Interviewer: The site on this DUF982 domain-containing protein from Kaistia is helical, with glutamates and arginines beside leucines and a tryptophan. How can a nanobody satisfy those charges while covering the greasy surface between them?

The target sequence is: MAQRPSISPRMLHHFEPVHVWEGIGKHRAISDVERAAEWLLERWPPAFSDTAAHAAARLACLEAWEDSLPAEYARAAFIVAAREAGILVPEEITGRPGRAGRVVPGR

The starting nanobody is: DVQLQESGGGLVQAGGSLRLSCAASGSISSFLMVGWWRQAPGKEREFVARILFGPSTRLADSVKGRFTISIDSAENTLALQMNRLKPEDTAVYYCFAADIGNYWGQGTQVTVSS

Computed backbone of the complex, before any changes:
């Protein structure tokens, strides 16, 4: 497929939303690589900005932005870092059901 | 190991302009974020402007409309164009870059006389 002009929408870097706590009782949906990177670099709890999980999430966002990694992998790394930092909103609170039948794939 | 070196600071009269540059030892466009922070005497370091992923820019409210941040790919530098300078812009200006780590330059003094 021929590359579209750079004015194309940034939909290529979108992923299923991840909710993070912004304050008491307030949460924000993060649904793209740019917002995830912004959160990691500008809105992260300082005590957790020096961890391996935080660094891995930053790297995943960079690789996803460069199209070297599907956006879903940056999402997964962001979730790991957000959980470690205590800002990940559980799926029960967002009203989304937990994953069903997603144990080790039939192997 | 990233090294950042600022240049372009100096003394300028209020209403004047300065252009700051930051040279990086690696490719300036390979970072997650690059930007400028500043610190006035007796104050905390504060945000001025940054570029996220190259196309996404953000500036502090206090400098919007007066400052412009850009990457010069040919020179491999980050630039801050500062127009209509005010005495309250007086500070040491630091270049910042981030990938998996955070990197700071040594700073360049900007002094705006009234």

Designer: That depends on where each side chain lands. All the structures and outcomes here are computed, not measured. Numbering runs sequentially along each chain, without an antibody scheme. Replacements are always in the binder, and each mutant is built on and compared with the running best.

Interviewer: Take L52N, in CDR2. The leucine rests against target E34 and E38. What happens?

Designer: It is predicted to diminish binding sharply, and no reliable complex emerges. Leucine probably covers the hydrocarbon stems of those glutamates, which a polar asparagine would do poorly.

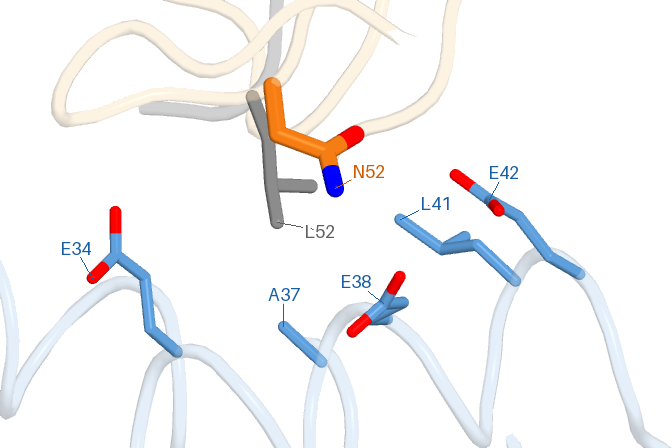
L52N beside target E34 and E38, with the old side chain gray, the new one orange and target residues blue. In every panel, a dashed line is a polar contact in that particular model; the text follows the consensus of the predictions, so the two can differ.

Interviewer: What about F53I/N102D? The phenylalanine touches target V33, E34, A37, C61, L62 and W65, while the asparagine in CDR3 hydrogen-bonds to target R58.

Designer: Predicted affinity rises, and this becomes the running best. I53 touches only target E34, A37 and W65, while D102 forms a salt bridge with target R58. The charge pairing is a plausible source of the gain, though the two replacements aren't separated.

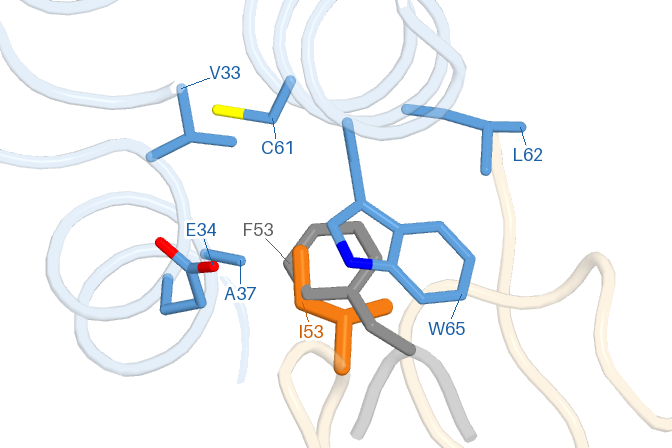
F53I among target V33, E34, A37, C61, L62 and W65.

Interviewer: And L52Q/I100V? The leucine now meets target A37 and E38, and the CDR3 isoleucine meets target L59.

Designer: That is a predicted loss. Q52 hydrogen-bonds to the backbone of target E34 and still touches E38, and V100 keeps target L59, but binder M33 loses target E42. The new bond may not repay burying a polar amide, although the valine could contribute too.

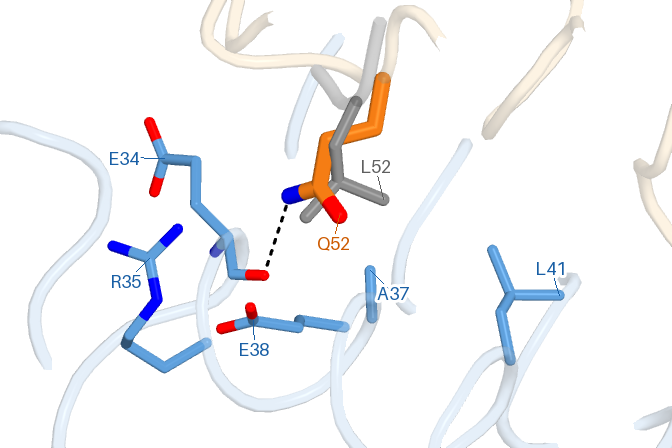
L52Q near target E34, A37 and E38.

Interviewer: In CDR2, G54 only grazes target E34 and W65. How does G54S fare?

Designer: Predicted affinity falls steeply. The serine touches both residues and hydrogen-bonds to E34, yet binder L52 and I53 lose target A37. Even a small side chain seems to push the loop out of place.

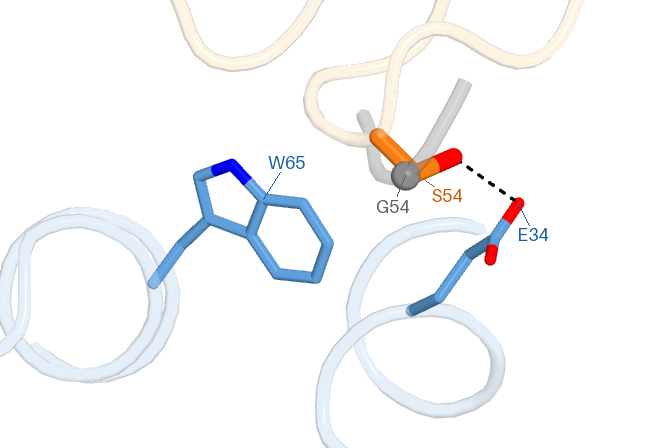
G54S with target E34 and W65.

Interviewer: Suppose we take G54V/S56R, changing that glycine along with a serine that brushes target R35.

Designer: The pair is predicted to be strongly deleterious, with no dependable binding mode. Valine may crowd the turn, and arginine may be repelled by target R35. Either could be enough.

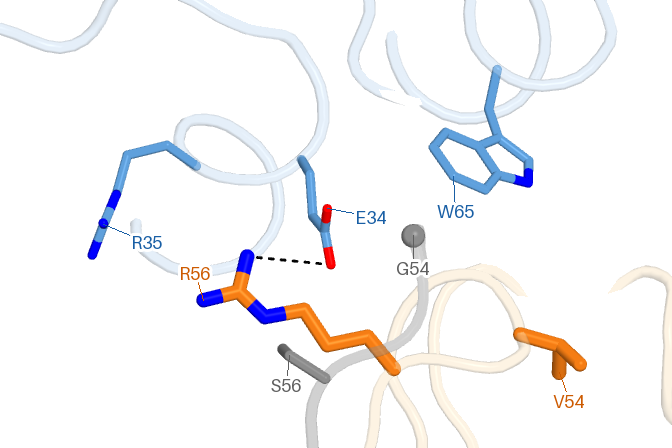
G54V/S56R near target E34, R35 and W65.

Interviewer: What of I53R/D102W? The isoleucine lies against target E34, A37 and W65, and the aspartate pairs with target R58.

Designer: A large predicted loss follows, and the complex has no convincing arrangement. The mutant puts a charge by a mostly nonpolar patch and removes an acid from beside an arginine, so both replacements are suspect.

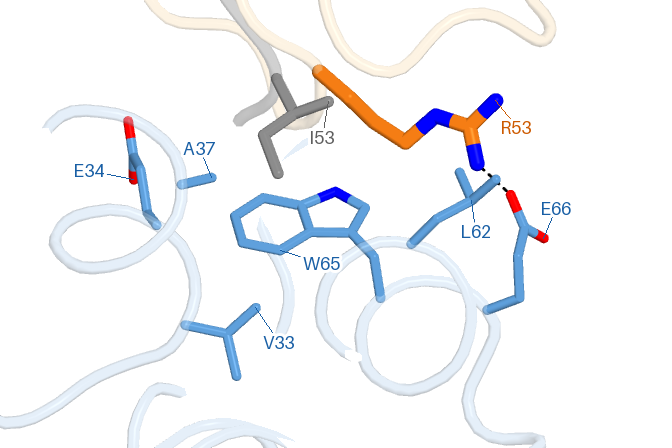
I53R near target E34, A37 and W65.

Interviewer: In CDR1, L32 nestles among target L41, R58, C61 and L62. What does L32Y do?

Designer: It is predicted to diminish binding greatly, leaving the nanobody's placement uncertain. I infer a snug hydrophobic hollow that fits leucine but cannot take a longer, rigid ring with a hydroxyl.

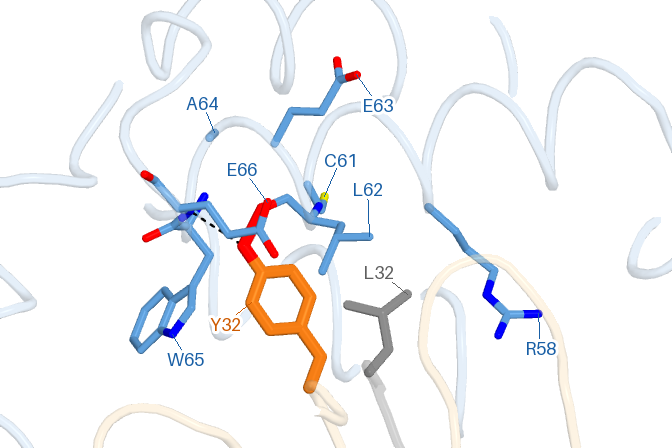
L32Y beside target R58, C61, L62 and W65.

Interviewer: Consider P55R/I100V/G101Y. The CDR2 proline has no consistent partner, the isoleucine touches target L59, and the glycine's backbone hydrogen-bonds to target R58.

Designer: Together they are predicted to boost binding, and all three carry forward. V100 touches target A55 and L59, and both it and Y101 make backbone hydrogen bonds to target R58. R55 merely skims target E34, but binder G54 and S56 gain backbone bonds to that glutamate. Binder L52 and I53 lose target A37, and I53 also loses E34. Removing proline may let CDR2 settle differently, though no single replacement can take the credit.

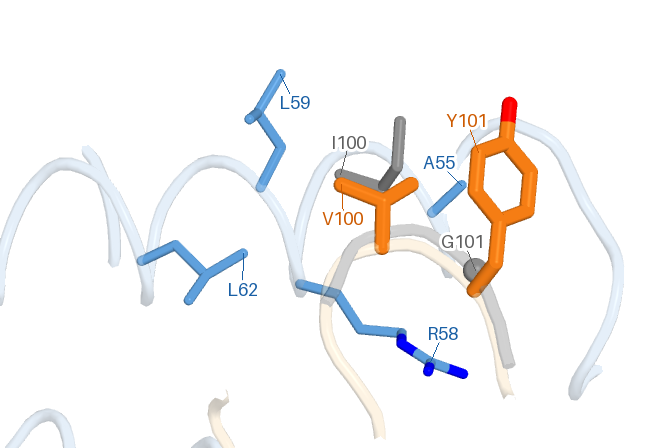
I100V/G101Y alongside target A55, R58, L59 and L62.

Interviewer: With that arginine just skimming target E34, what about R55I?

Designer: The predicted loss is large, and the nanobody shifts. I55 packs against target E34 and W65, and binder L32 reaches W65 too. However, binder G54 and S56 lose their backbone bonds to target E34, and L52 loses touch with it. The added packing apparently comes at the expense of the loop's hold on the glutamate.

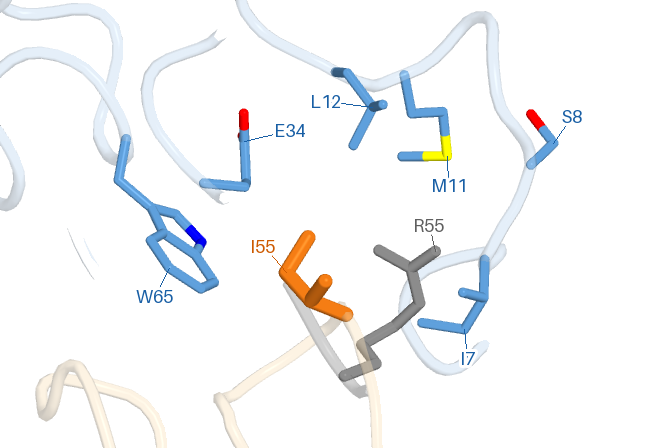
R55I with target E34, W65 and nearby M11 and L12.

Interviewer: And G54S/R58H? The glycine's backbone now bonds to target E34, and the binder's own R58, in CDR2, makes a salt bridge with target E42.

Designer: Predicted affinity falls. S54 hydrogen-bonds to target E34 and touches W65, but binder S56 loses its bonds to E34, and H58 finds no lasting partner. Serine was unfavorable alone earlier, and the missing salt bridge may also matter.

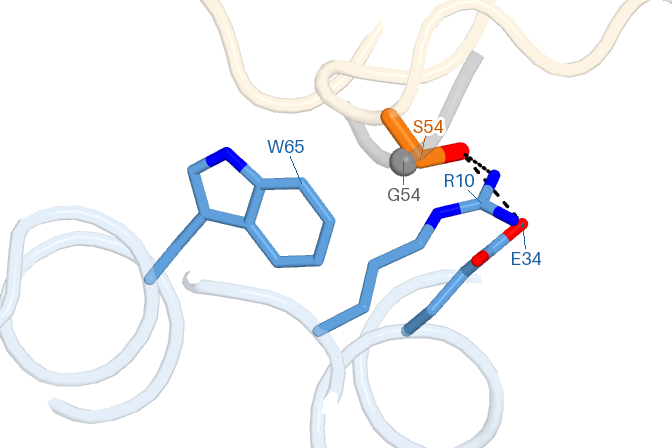
G54S near target R10, E34 and W65.

Interviewer: Binder S56 hydrogen-bonds to target E34 through both backbone and side chain. How does S56F come out?

Designer: It is predicted to be highly deleterious. The ring rests on target E34, and binder I53 regains contact there, but both serine bonds go, along with the backbone bond from binder G54. A carboxylate is probably better served by hydrogen-bond donors than by a hydrophobic cover.

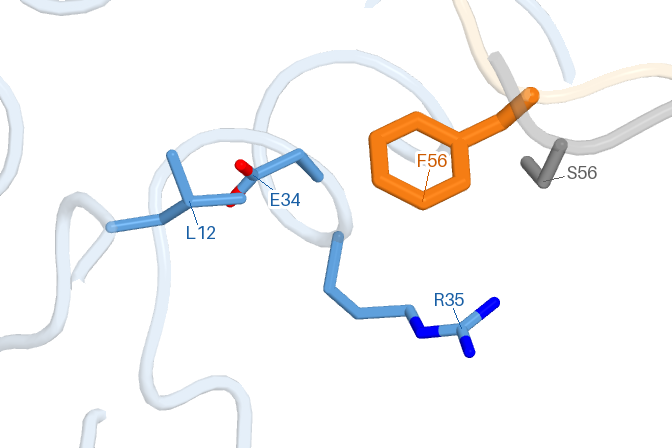
S56F beside target L12, E34 and R35.

Interviewer: What about L32Y/L52Y/R55M? L32 sits among target L41, R58, C61 and L62, L52 lies on target E34 and E38, and R55 lightly touches E34.

Designer: Predicted affinity drops a long way, and no trustworthy complex forms. L32Y did that alone, so this says little about the other two replacements.

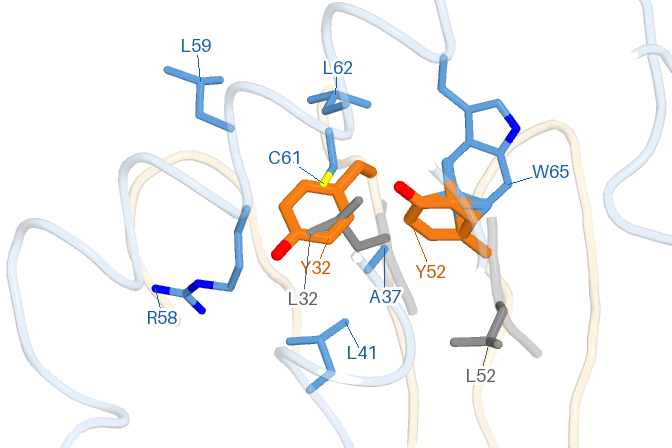
L32Y/L52Y with target A37, L41, R58, C61 and L62.

Interviewer: In CDR3, the backbone of D99 hydrogen-bonds to target R58. What happens with D99S?

Designer: It is predicted to be beneficial and joins the running best. Serine keeps the same backbone bond, so the contacts don't explain the gain. An acid that forms no salt bridge may simply be costly to shield from water.

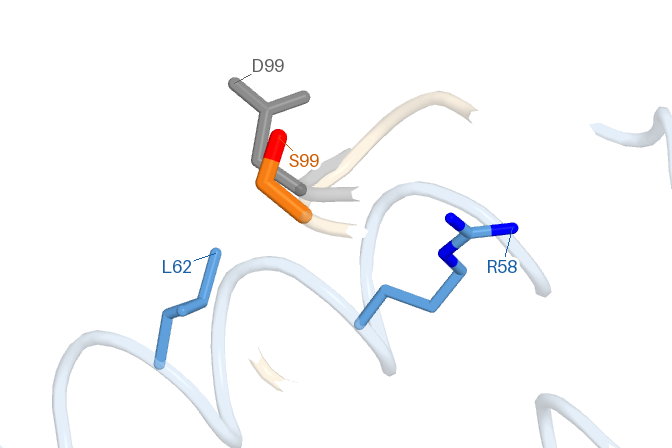
D99S near target R58 and L62.

Interviewer: And S30K/D102M? The CDR1 serine sits at the fringe of target L62 and E66, while the aspartate has its salt bridge to target R58.

Designer: That brings a heavy predicted loss. K30 stays peripheral, and M102 only leans on target R58. Elsewhere, binder L32 loses target A37, and binder G54 and R55 lose backbone bonds to target E34. The missing charge pair is a likely cause, but the lysine isn't excluded.

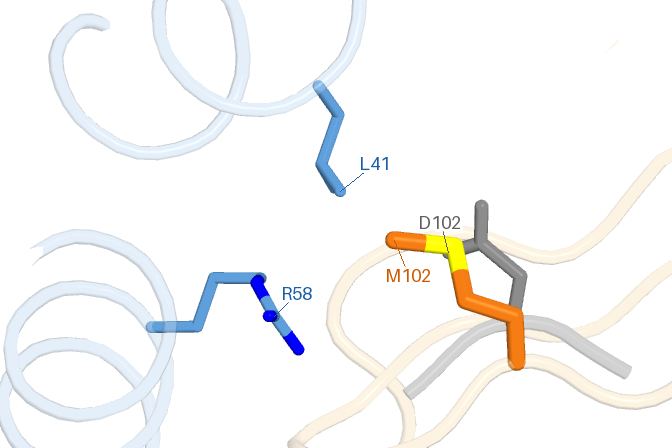
D102M next to target L41 and R58.

Interviewer: What if only that salt-bridging aspartate changes, as in D102T?

Designer: This is predicted to diminish binding. Threonine makes no persistent contact, binder V100 loses target A55, and binder Y101 loses its backbone bond to target R58. With the position isolated, the inference is firmer that the acid helps hold CDR3 against that arginine.

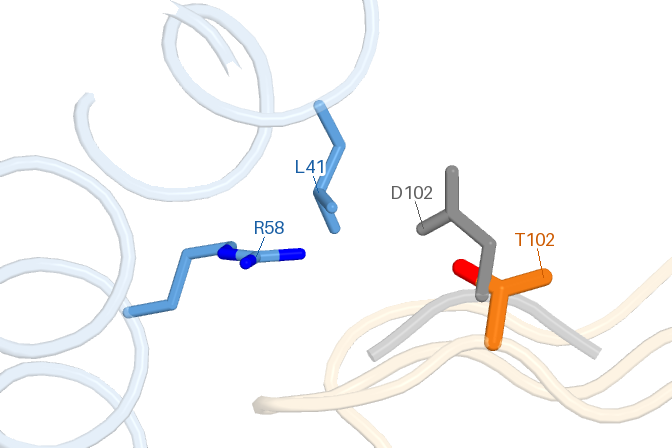
D102T with target L41 and R58.

Interviewer: Next door, Y101 bonds to target R58 through its backbone. How about Y101R?

Designer: It is predicted to be neutral, and tyrosine stays. Arginine makes the same backbone bond, suggesting that the main chain matters more here than the aromatic ring.

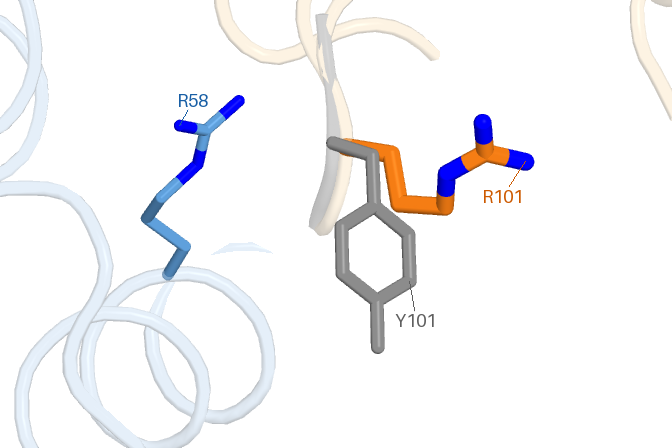
Y101R beside target R58.

Interviewer: And Y101N/D102I, changing both the residue with the backbone bond to target R58 and the one with the salt bridge?

Designer: Predicted affinity falls sharply, with no credible docking. Losing the acid fits the other results at binder position 102, although asparagine may add to the damage.

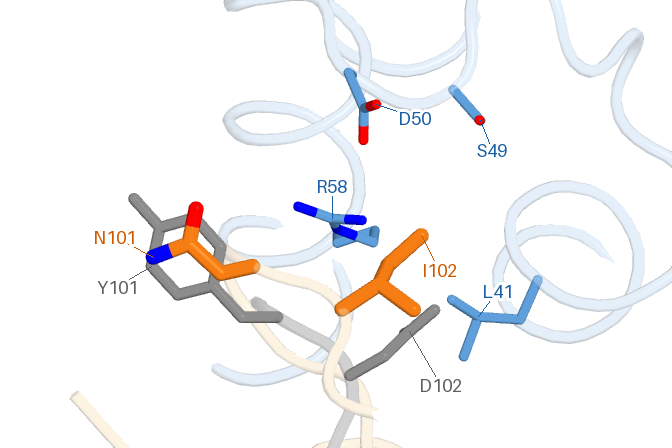
Y101N/D102I near target L41, S49, D50 and R58.

Interviewer: Which design comes out best overall?

Designer: The one carrying F53I/P55R/D99S/I100V/G101Y/N102D. Its modelled interface is confident, and its predicted gain over the start is large.

Its sequence is: DVQLQESGGGLVQAGGSLRLSCAASGSISSFLMVGWWRQAPGKEREFVARILIGRSTRLADSVKGRFTISIDSAENTLALQMNRLKPEDTAVYYCFAASVYDYWGQGTQVTVSS

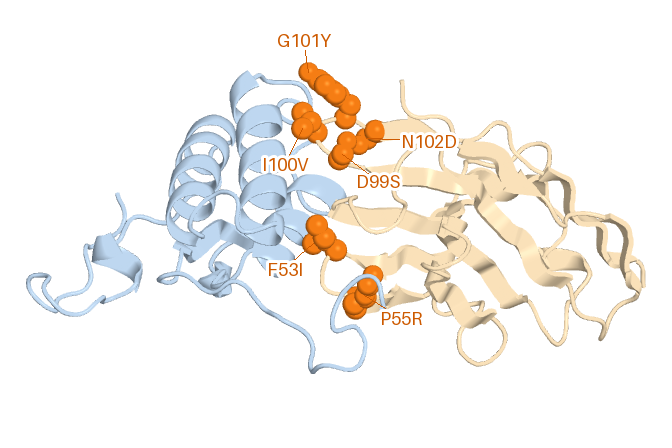
The final complex, with the target pale blue, the binder pale orange and side chains that differ from the start as orange spheres.

Interviewer: So what does this target want from a binder?

Designer: The predictions favor compact hydrophobic packing flanked by well-placed polar partners. Binder L32 fits among target A37, L41, R58, C61 and L62, with binder M33 and A98 also on L41. Binder L52 covers target E34 and E38, I53 meets target W65, and V100 meets target A55 and L59.

Target E34 is served by the backbone of binder residues 54 to 56 and the serine hydroxyl, with glycine favored at 54. Binder R50 pairs with target E38 and E42, and binder R58 with E42. Target R58 takes backbone bonds from binder residues 99 to 101 and a salt bridge from D102. Serine is preferred to aspartate at 99, while 101 accepts tyrosine or arginine.

In the binder, the predictions argue against tyrosine at 32, polar amides at 52, a side chain at 54, isoleucine at 55, a bulky ring at 56 and losing the acid at 102. Extra contacts tend not to pay when they displace the hydrogen bonds around target E34.